# Swapping side chains on a glutaredoxin minibinder

The target was a glutaredoxin family protein from Planctomycetota.

Target sequence: MNKVTFFTKDCCPLCESAWFVVERLRGRLPFDVEKIDITDPGNRRWYAMYCNDIPVIHLNGREVFRHRVSERRLRELIESAEGGA

Starting binder, a 72-residue minibinder: NPPPYKSEEERERLFVALVSISPELDELEESGDPERLRVFIRQLEPFVERYPEVQPVLDEAREVLRRAEAAQ

Every structure and outcome here reflects a prediction model's view of the interface, and none was measured in a lab.

## Around target Pro13, Leu14 and Ser17

Val19Ile on the binder: predicted binding went down against the running best, at this point the starting design. Val19, in helix 1, only grazed target Ser17, whereas the mutant made a backbone hydrogen bond to it. Isoleucine is just one carbon larger, and the contacts did not explain the loss.

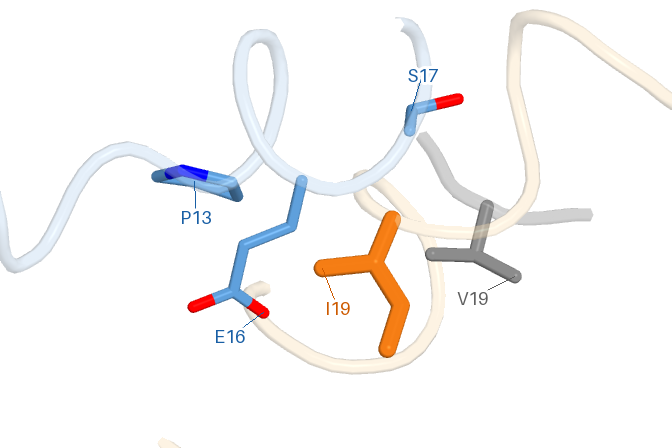
Val19Ile near target Pro13, Glu16 and Ser17, with the old side chain in gray, the new one in orange and target residues in blue. Here and below, any dashes link polar atoms that lie close in one sampled model; the discussion ignores those that don't recur across predictions.

The complex with the binder bearing Arg11Lys was predicted to be looser than with the running best. Neither side chain held a steady target contact from this helix 1 position, though binder Leu18 gained a backbone hydrogen bond to target Ser17. The swap kept the positive charge, so charge alone apparently could not stand in for arginine.

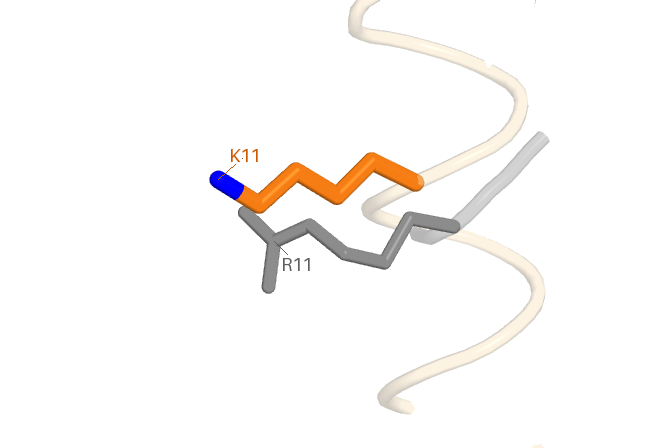
Arg11Lys, with the old binder laid onto the new pose and no target residue close enough to draw.

Introducing Glu53Leu sharply lowered predicted binding. Binder Glu53, in helix 3, had packed against target Leu14, and the mutant could not be placed on the target with confidence. A nonpolar side chain might seem a natural partner for leucine, but hydrophobicity by itself was evidently not enough here.

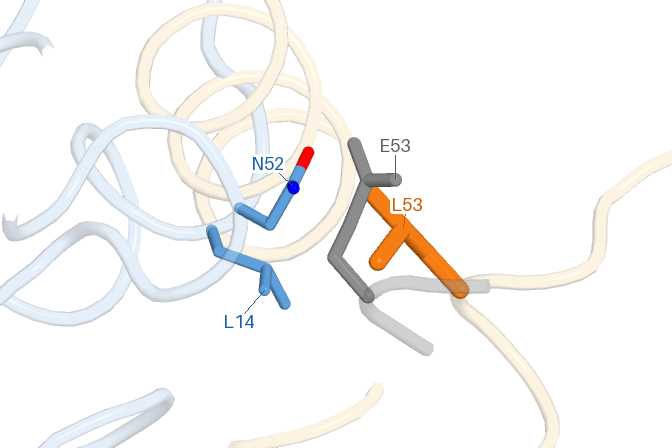
Glu53Leu laid onto the earlier design's pose, beside target Leu14 and Asn52.

Next came Arg11Met. Relative to the running best, this binder's computed affinity was lowered. Methionine is long and flexible but uncharged, and like arginine it made no lasting target contact. With lysine also falling short, arginine's flat guanidinium group may have mattered, although these contacts did not show how.

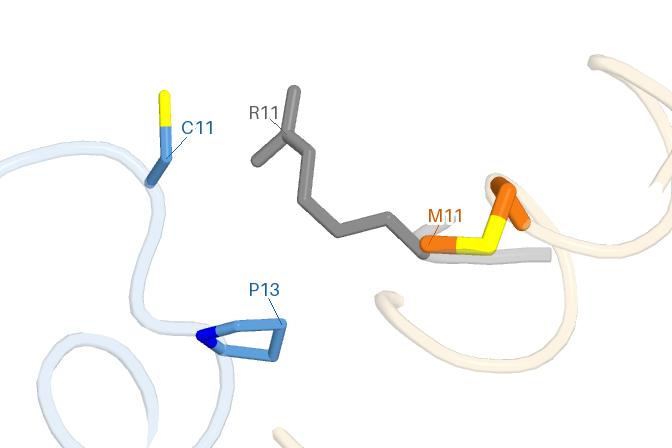
Arg11Met, shown with target Cys11 and Pro13.

Per the model, Tyr5Val probably lowered affinity for the target. Tyr5, in the binder's N-terminal loop, had brushed target Cys11, Cys12 and Pro13, and the mutant had no reliable docked position. The short, branched valine may have been unable to provide even the light cover that the tyrosine ring gave this patch.

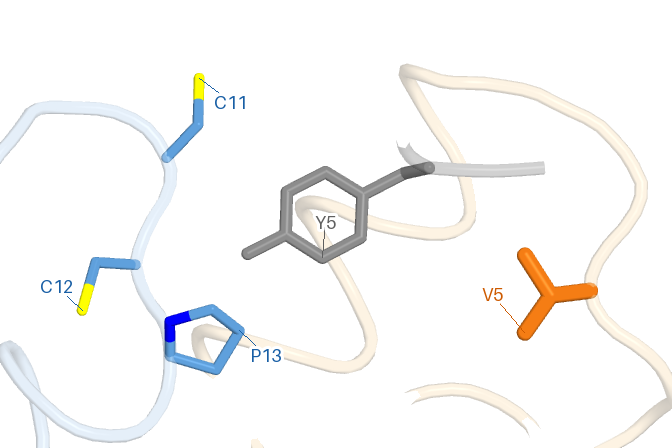
Tyr5Val laid onto the earlier design's pose, near target Cys11, Cys12 and Pro13.

## Opposite target Arg68

Asp26His on the binder: predicted binding fell far below the running best. From helix 1, Asp26 had formed a salt bridge with target Arg68 and packed against target Ser70. With histidine, the model found no convincing arrangement of the complex. Replacing a compact carboxylate with a larger, mostly neutral ring plausibly deprived the arginine of a charge partner.

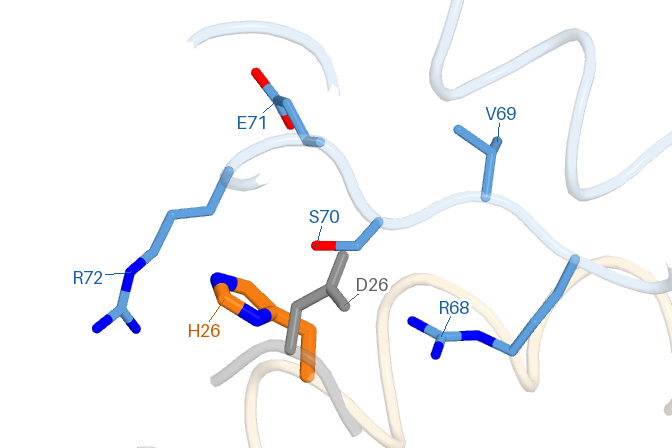
Asp26His laid onto the earlier design's pose, with target Arg68 through Arg72.

The complex with the binder bearing Leu25Gln was likely looser than with the running best, according to the model. Leu25, in helix 1, had rested against target Arg68, while the mutant's placement was uncertain. Arginine has a hydrocarbon stem beneath its charged tip, and leucine probably suited that surface better than a polar amide did.

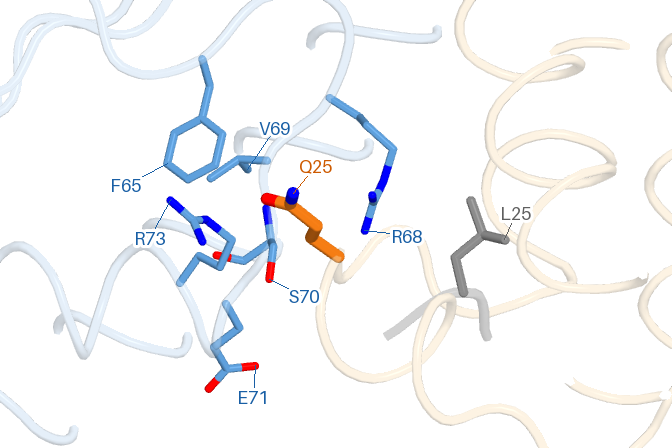
Leu25Gln laid onto the earlier design's pose, with target residues including Phe65, Arg68 and Arg73.

## Target Pro13 and Leu14, and the stretch from Arg68 to Arg73

Introducing Glu53Phe greatly raised predicted binding, and this mutant became the running best. Where binder Glu53 had packed only on target Leu14, phenylalanine covered target Pro13 as well. In the binder's loop, Pro3 now packed on target Cys11 and Pro4 on target Pro13. The gain came even though binder Arg67 drew close to the like-charged target Arg73. Since leucine had fared so poorly at position 53, the ring's reach and flat face probably counted for more than simply removing a charge.

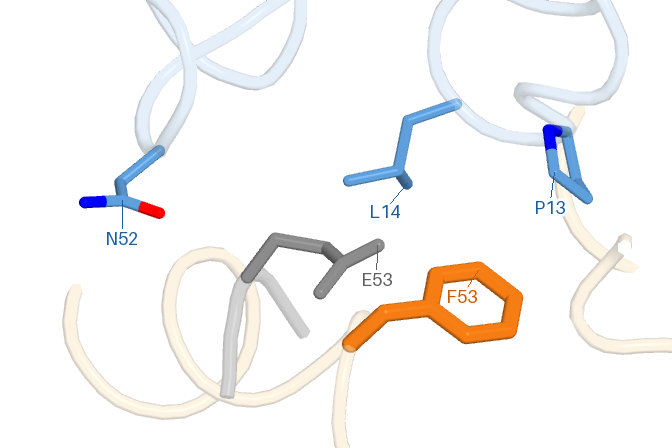
Glu53Phe beside target Pro13, Leu14 and Asn52.

The next swap was Glu29Tyr. Relative to the running best, which now carried Phe53, modelled affinity was greatly lowered. Binder Glu29, in helix 1, had formed a salt bridge with target Arg73, and the mutant yielded no trustworthy docking. The swap both removed a charge and added a bulky ring, and this mutant alone could not separate those effects.

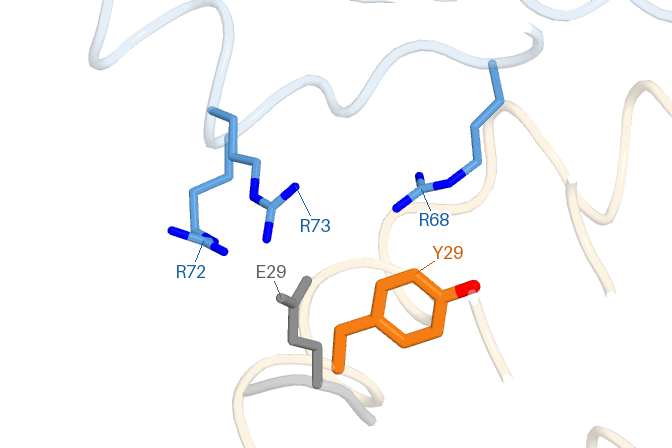
Glu29Tyr laid onto the earlier design's pose, near target Arg68, Arg72 and Arg73.

Per the model, Ser22Asn probably boosted affinity, and it joined Phe53 in the running best. Binder Ser22, in helix 1, had hydrogen bonded to target Arg68 and to the backbone of target Val69. Asparagine kept these links, though an additional backbone hydrogen bond to Arg68 dropped out. Its longer amide, which can both donate and accept, may have met this target loop with better geometry, but no new contact accounted for the gain.

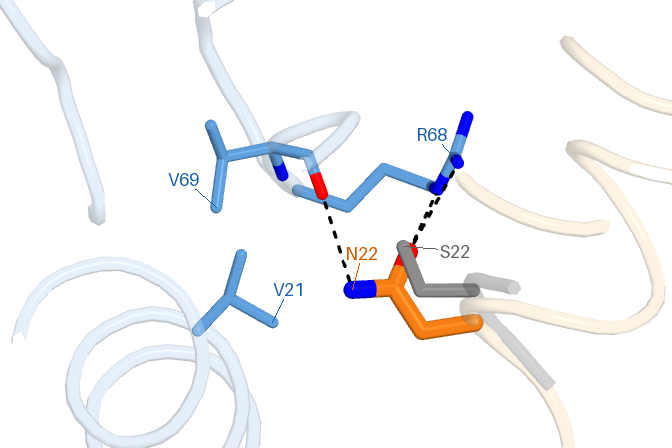
Ser22Asn with target Val21, Arg68 and Val69.

## The binder's N-terminal loop and first two helices

Tyr5Trp on the binder: predicted binding went down against the running best. Tyr5 was by now packing on target Pro13, and tryptophan extended that packing to target Cys11. Touching more of the target did not help. With valine also unfavorable, the loop seemed to prefer tyrosine's particular size and shape.

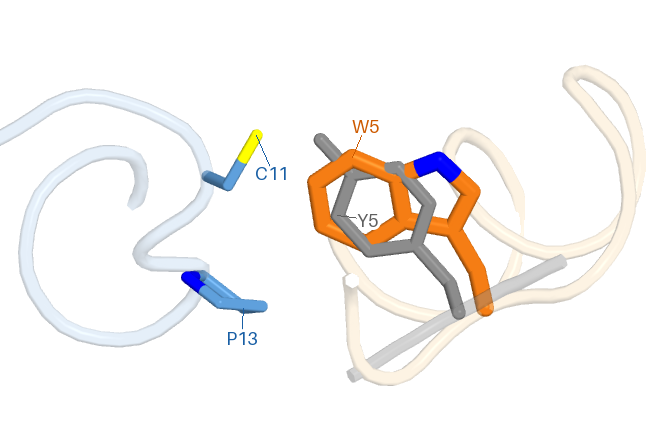
Tyr5Trp next to target Cys11 and Pro13.

The complex with the binder bearing Arg36Gly was predicted to be much looser than with the running best. Position 36, in helix 2, had no steady target contact before or after, yet binder Pro3 lost its packing on target Cys11. Glycine tends to destabilize helices, so the swap may have acted by unsettling the binder's fold.

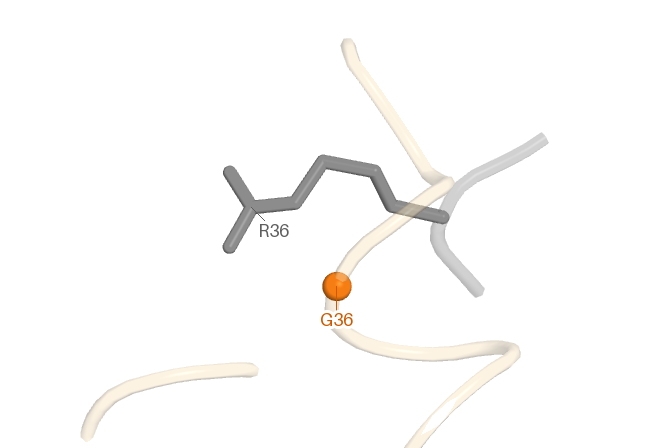
Arg36Gly, with no target residue close enough to draw.

Introducing Glu30Ala left predicted binding about the same, and the running best kept its glutamate. Binder Glu30, in helix 1, had formed a salt bridge with target Arg72, whereas alanine made no persistent contact. Neighboring residues may have compensated: binder Glu29 picked up a salt bridge with Arg72, and binder Asp26 gained a hydrogen bond to the backbone of target Glu71.

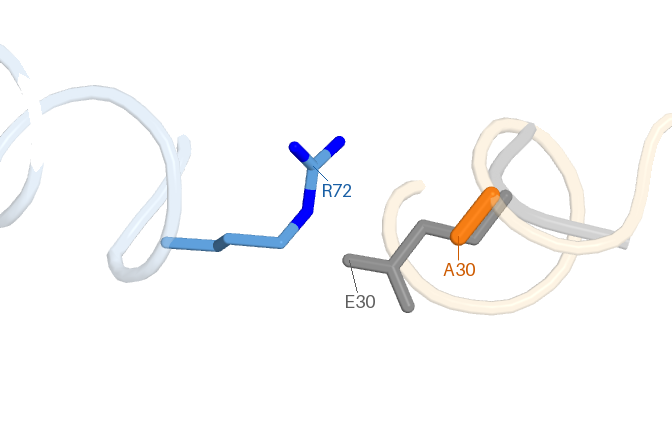
Glu30Ala opposite target Arg72.

Leu25Gln was then tried again, now alongside Phe53 and Asn22. Relative to the running best, computed affinity was greatly lowered. Once more, binder Leu25 had packed on target Arg68 and the glutamine mutant could not be docked confidently. A loss in both backgrounds strengthened the inference that this position needed nonpolar packing.

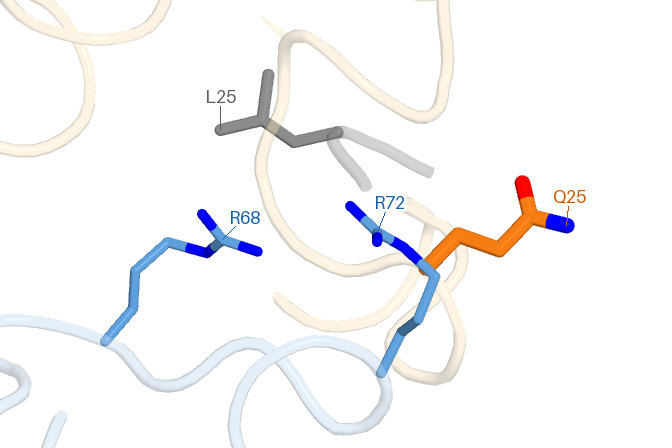
Leu25Gln laid onto the earlier design's pose, near target Arg68 and Arg72.

Per the model, Pro2Lys probably did not alter affinity appreciably, and it was not carried forward. Pro2, in the binder's loop, had no regular contact with the target, and lysine just skimmed target Cys11. Binder Asn22 gained packing on target Arg68 but lost its hydrogen bond to the backbone of target Val69. So close to the chain's end, the position may have been mobile enough to accept either residue.

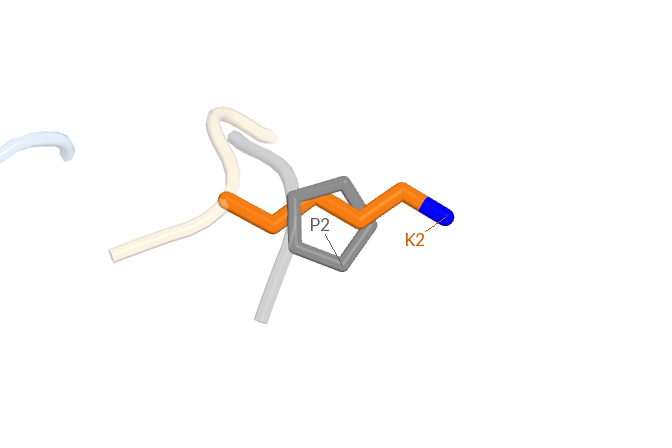
Pro2Lys, with no target residue close enough to draw.

Glu30Gly on the binder: predicted binding was flat against the running best, which stayed unchanged. The salt bridge to target Arg72 gave way to a faint touch. Together with the alanine mutant, this suggested that the bridge added little, as is common for charge pairs exposed to water. It also showed that glycine was not costly at every helical position.

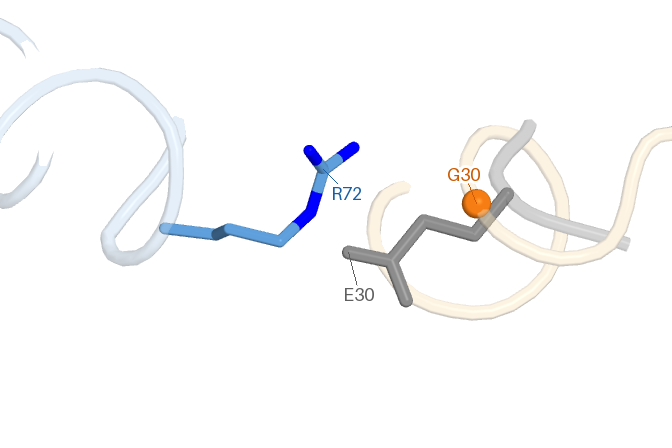
Glu30Gly opposite target Arg72.

The complex with the binder bearing Glu29Asp was predicted to be about as tight as with the running best, and the swap was not kept. Aspartate retained the negative charge but, being shorter, lost the salt bridge to target Arg73. That bridge therefore looked dispensable. The earlier drop with tyrosine more likely came from its bulk or from losing the negative charge altogether.

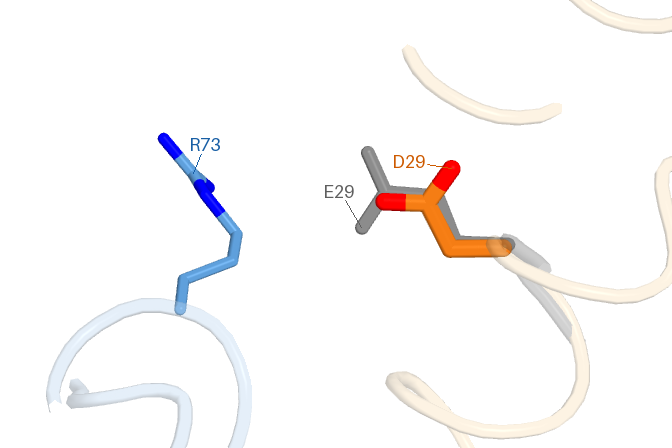
Glu29Asp opposite target Arg73.

Introducing Pro23Ala raised predicted binding, and this mutant became the running best. Neither residue held a steady target contact from this spot in helix 1. Proline lacks a backbone NH and can strain a helix, so alanine may have steadied the segment carrying binder Asn22, Leu25 and Asp26. Asp26 did gain a hydrogen bond to the backbone of target Glu71, but that bond had also appeared with Glu30Ala without a net benefit.

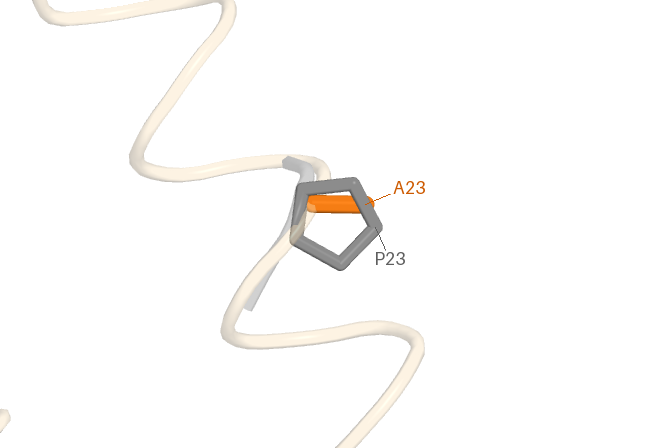
Pro23Ala, with no target residue close enough to draw.

The next swap was Leu18Phe. Relative to the running best, modelled affinity was lowered. Both side chains packed on target Pro13 and Leu14 from binder helix 1, so the contacts offered no clear cause. With binder Phe53 already covering the same patch, another ring may have crowded it.

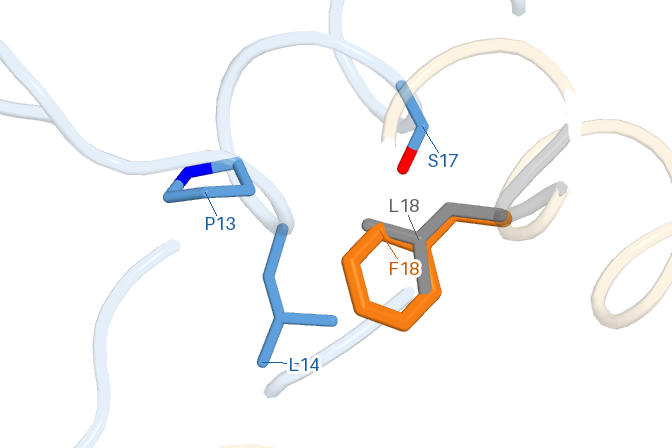
Leu18Phe with target Pro13, Leu14 and Ser17.

## What this target wants from a binder

The best design overall carried Ser22Asn, Pro23Ala and Glu53Phe. It was predicted to bind far better than the starting design, and its interface was modelled with confidence.

Final binder: NPPPYKSEEERERLFVALVSINAELDELEESGDPERLRVFIRQLEPFVERYPFVQPVLDEAREVLRRAEAAQ

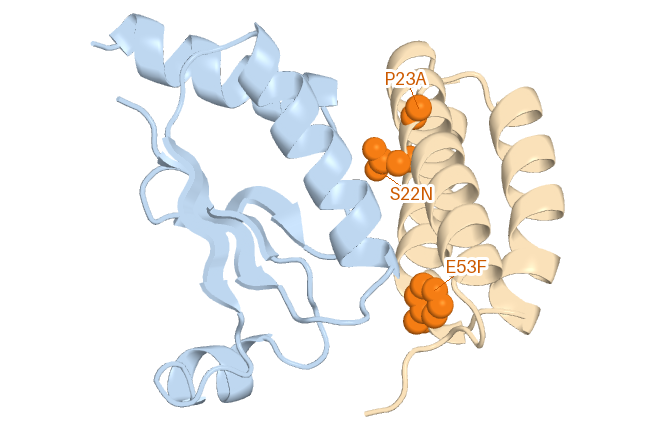
The whole final complex, with the target in pale blue, the binder in pale orange and the side chains that differ from the start as orange spheres.

The predictions favored closely fitted nonpolar cover for target Pro13 and Leu14: phenylalanine at binder position 53, leucine at 18 and tyrosine at 5, with binder Pro3 and Pro4 lying against target Cys11 and Pro13. Alongside, binder Phe15 and Val19 packed on target Ser17 and Phe20. Arginine was preferred at binder position 11, and in the final model it formed a salt bridge with target Glu16.

Around target Arg68, the predictions favored mixed chemistry: asparagine at binder position 22 for hydrogen bonds, leucine at 25 for packing and aspartate at 26 for a salt bridge. Binder Glu60 also paired with Arg68 and binder Pro56 packed on target His67, though neither was varied. The individual salt bridges from binder positions 29 and 30 to target Arg73 and Arg72 appeared optional. Away from direct contact, alanine was favored over proline at binder position 23, and arginine over glycine at 36.

On the binder, the predictions argued against leucine at 53, glutamine at 25, histidine at 26, tyrosine at 29, and lysine or methionine at 11. They also disfavored valine at 5 and larger side chains at 5, 18 and 19. The only aromatic swap that improved predicted binding was the one at position 53, whose ring spanned target Pro13 and Leu14.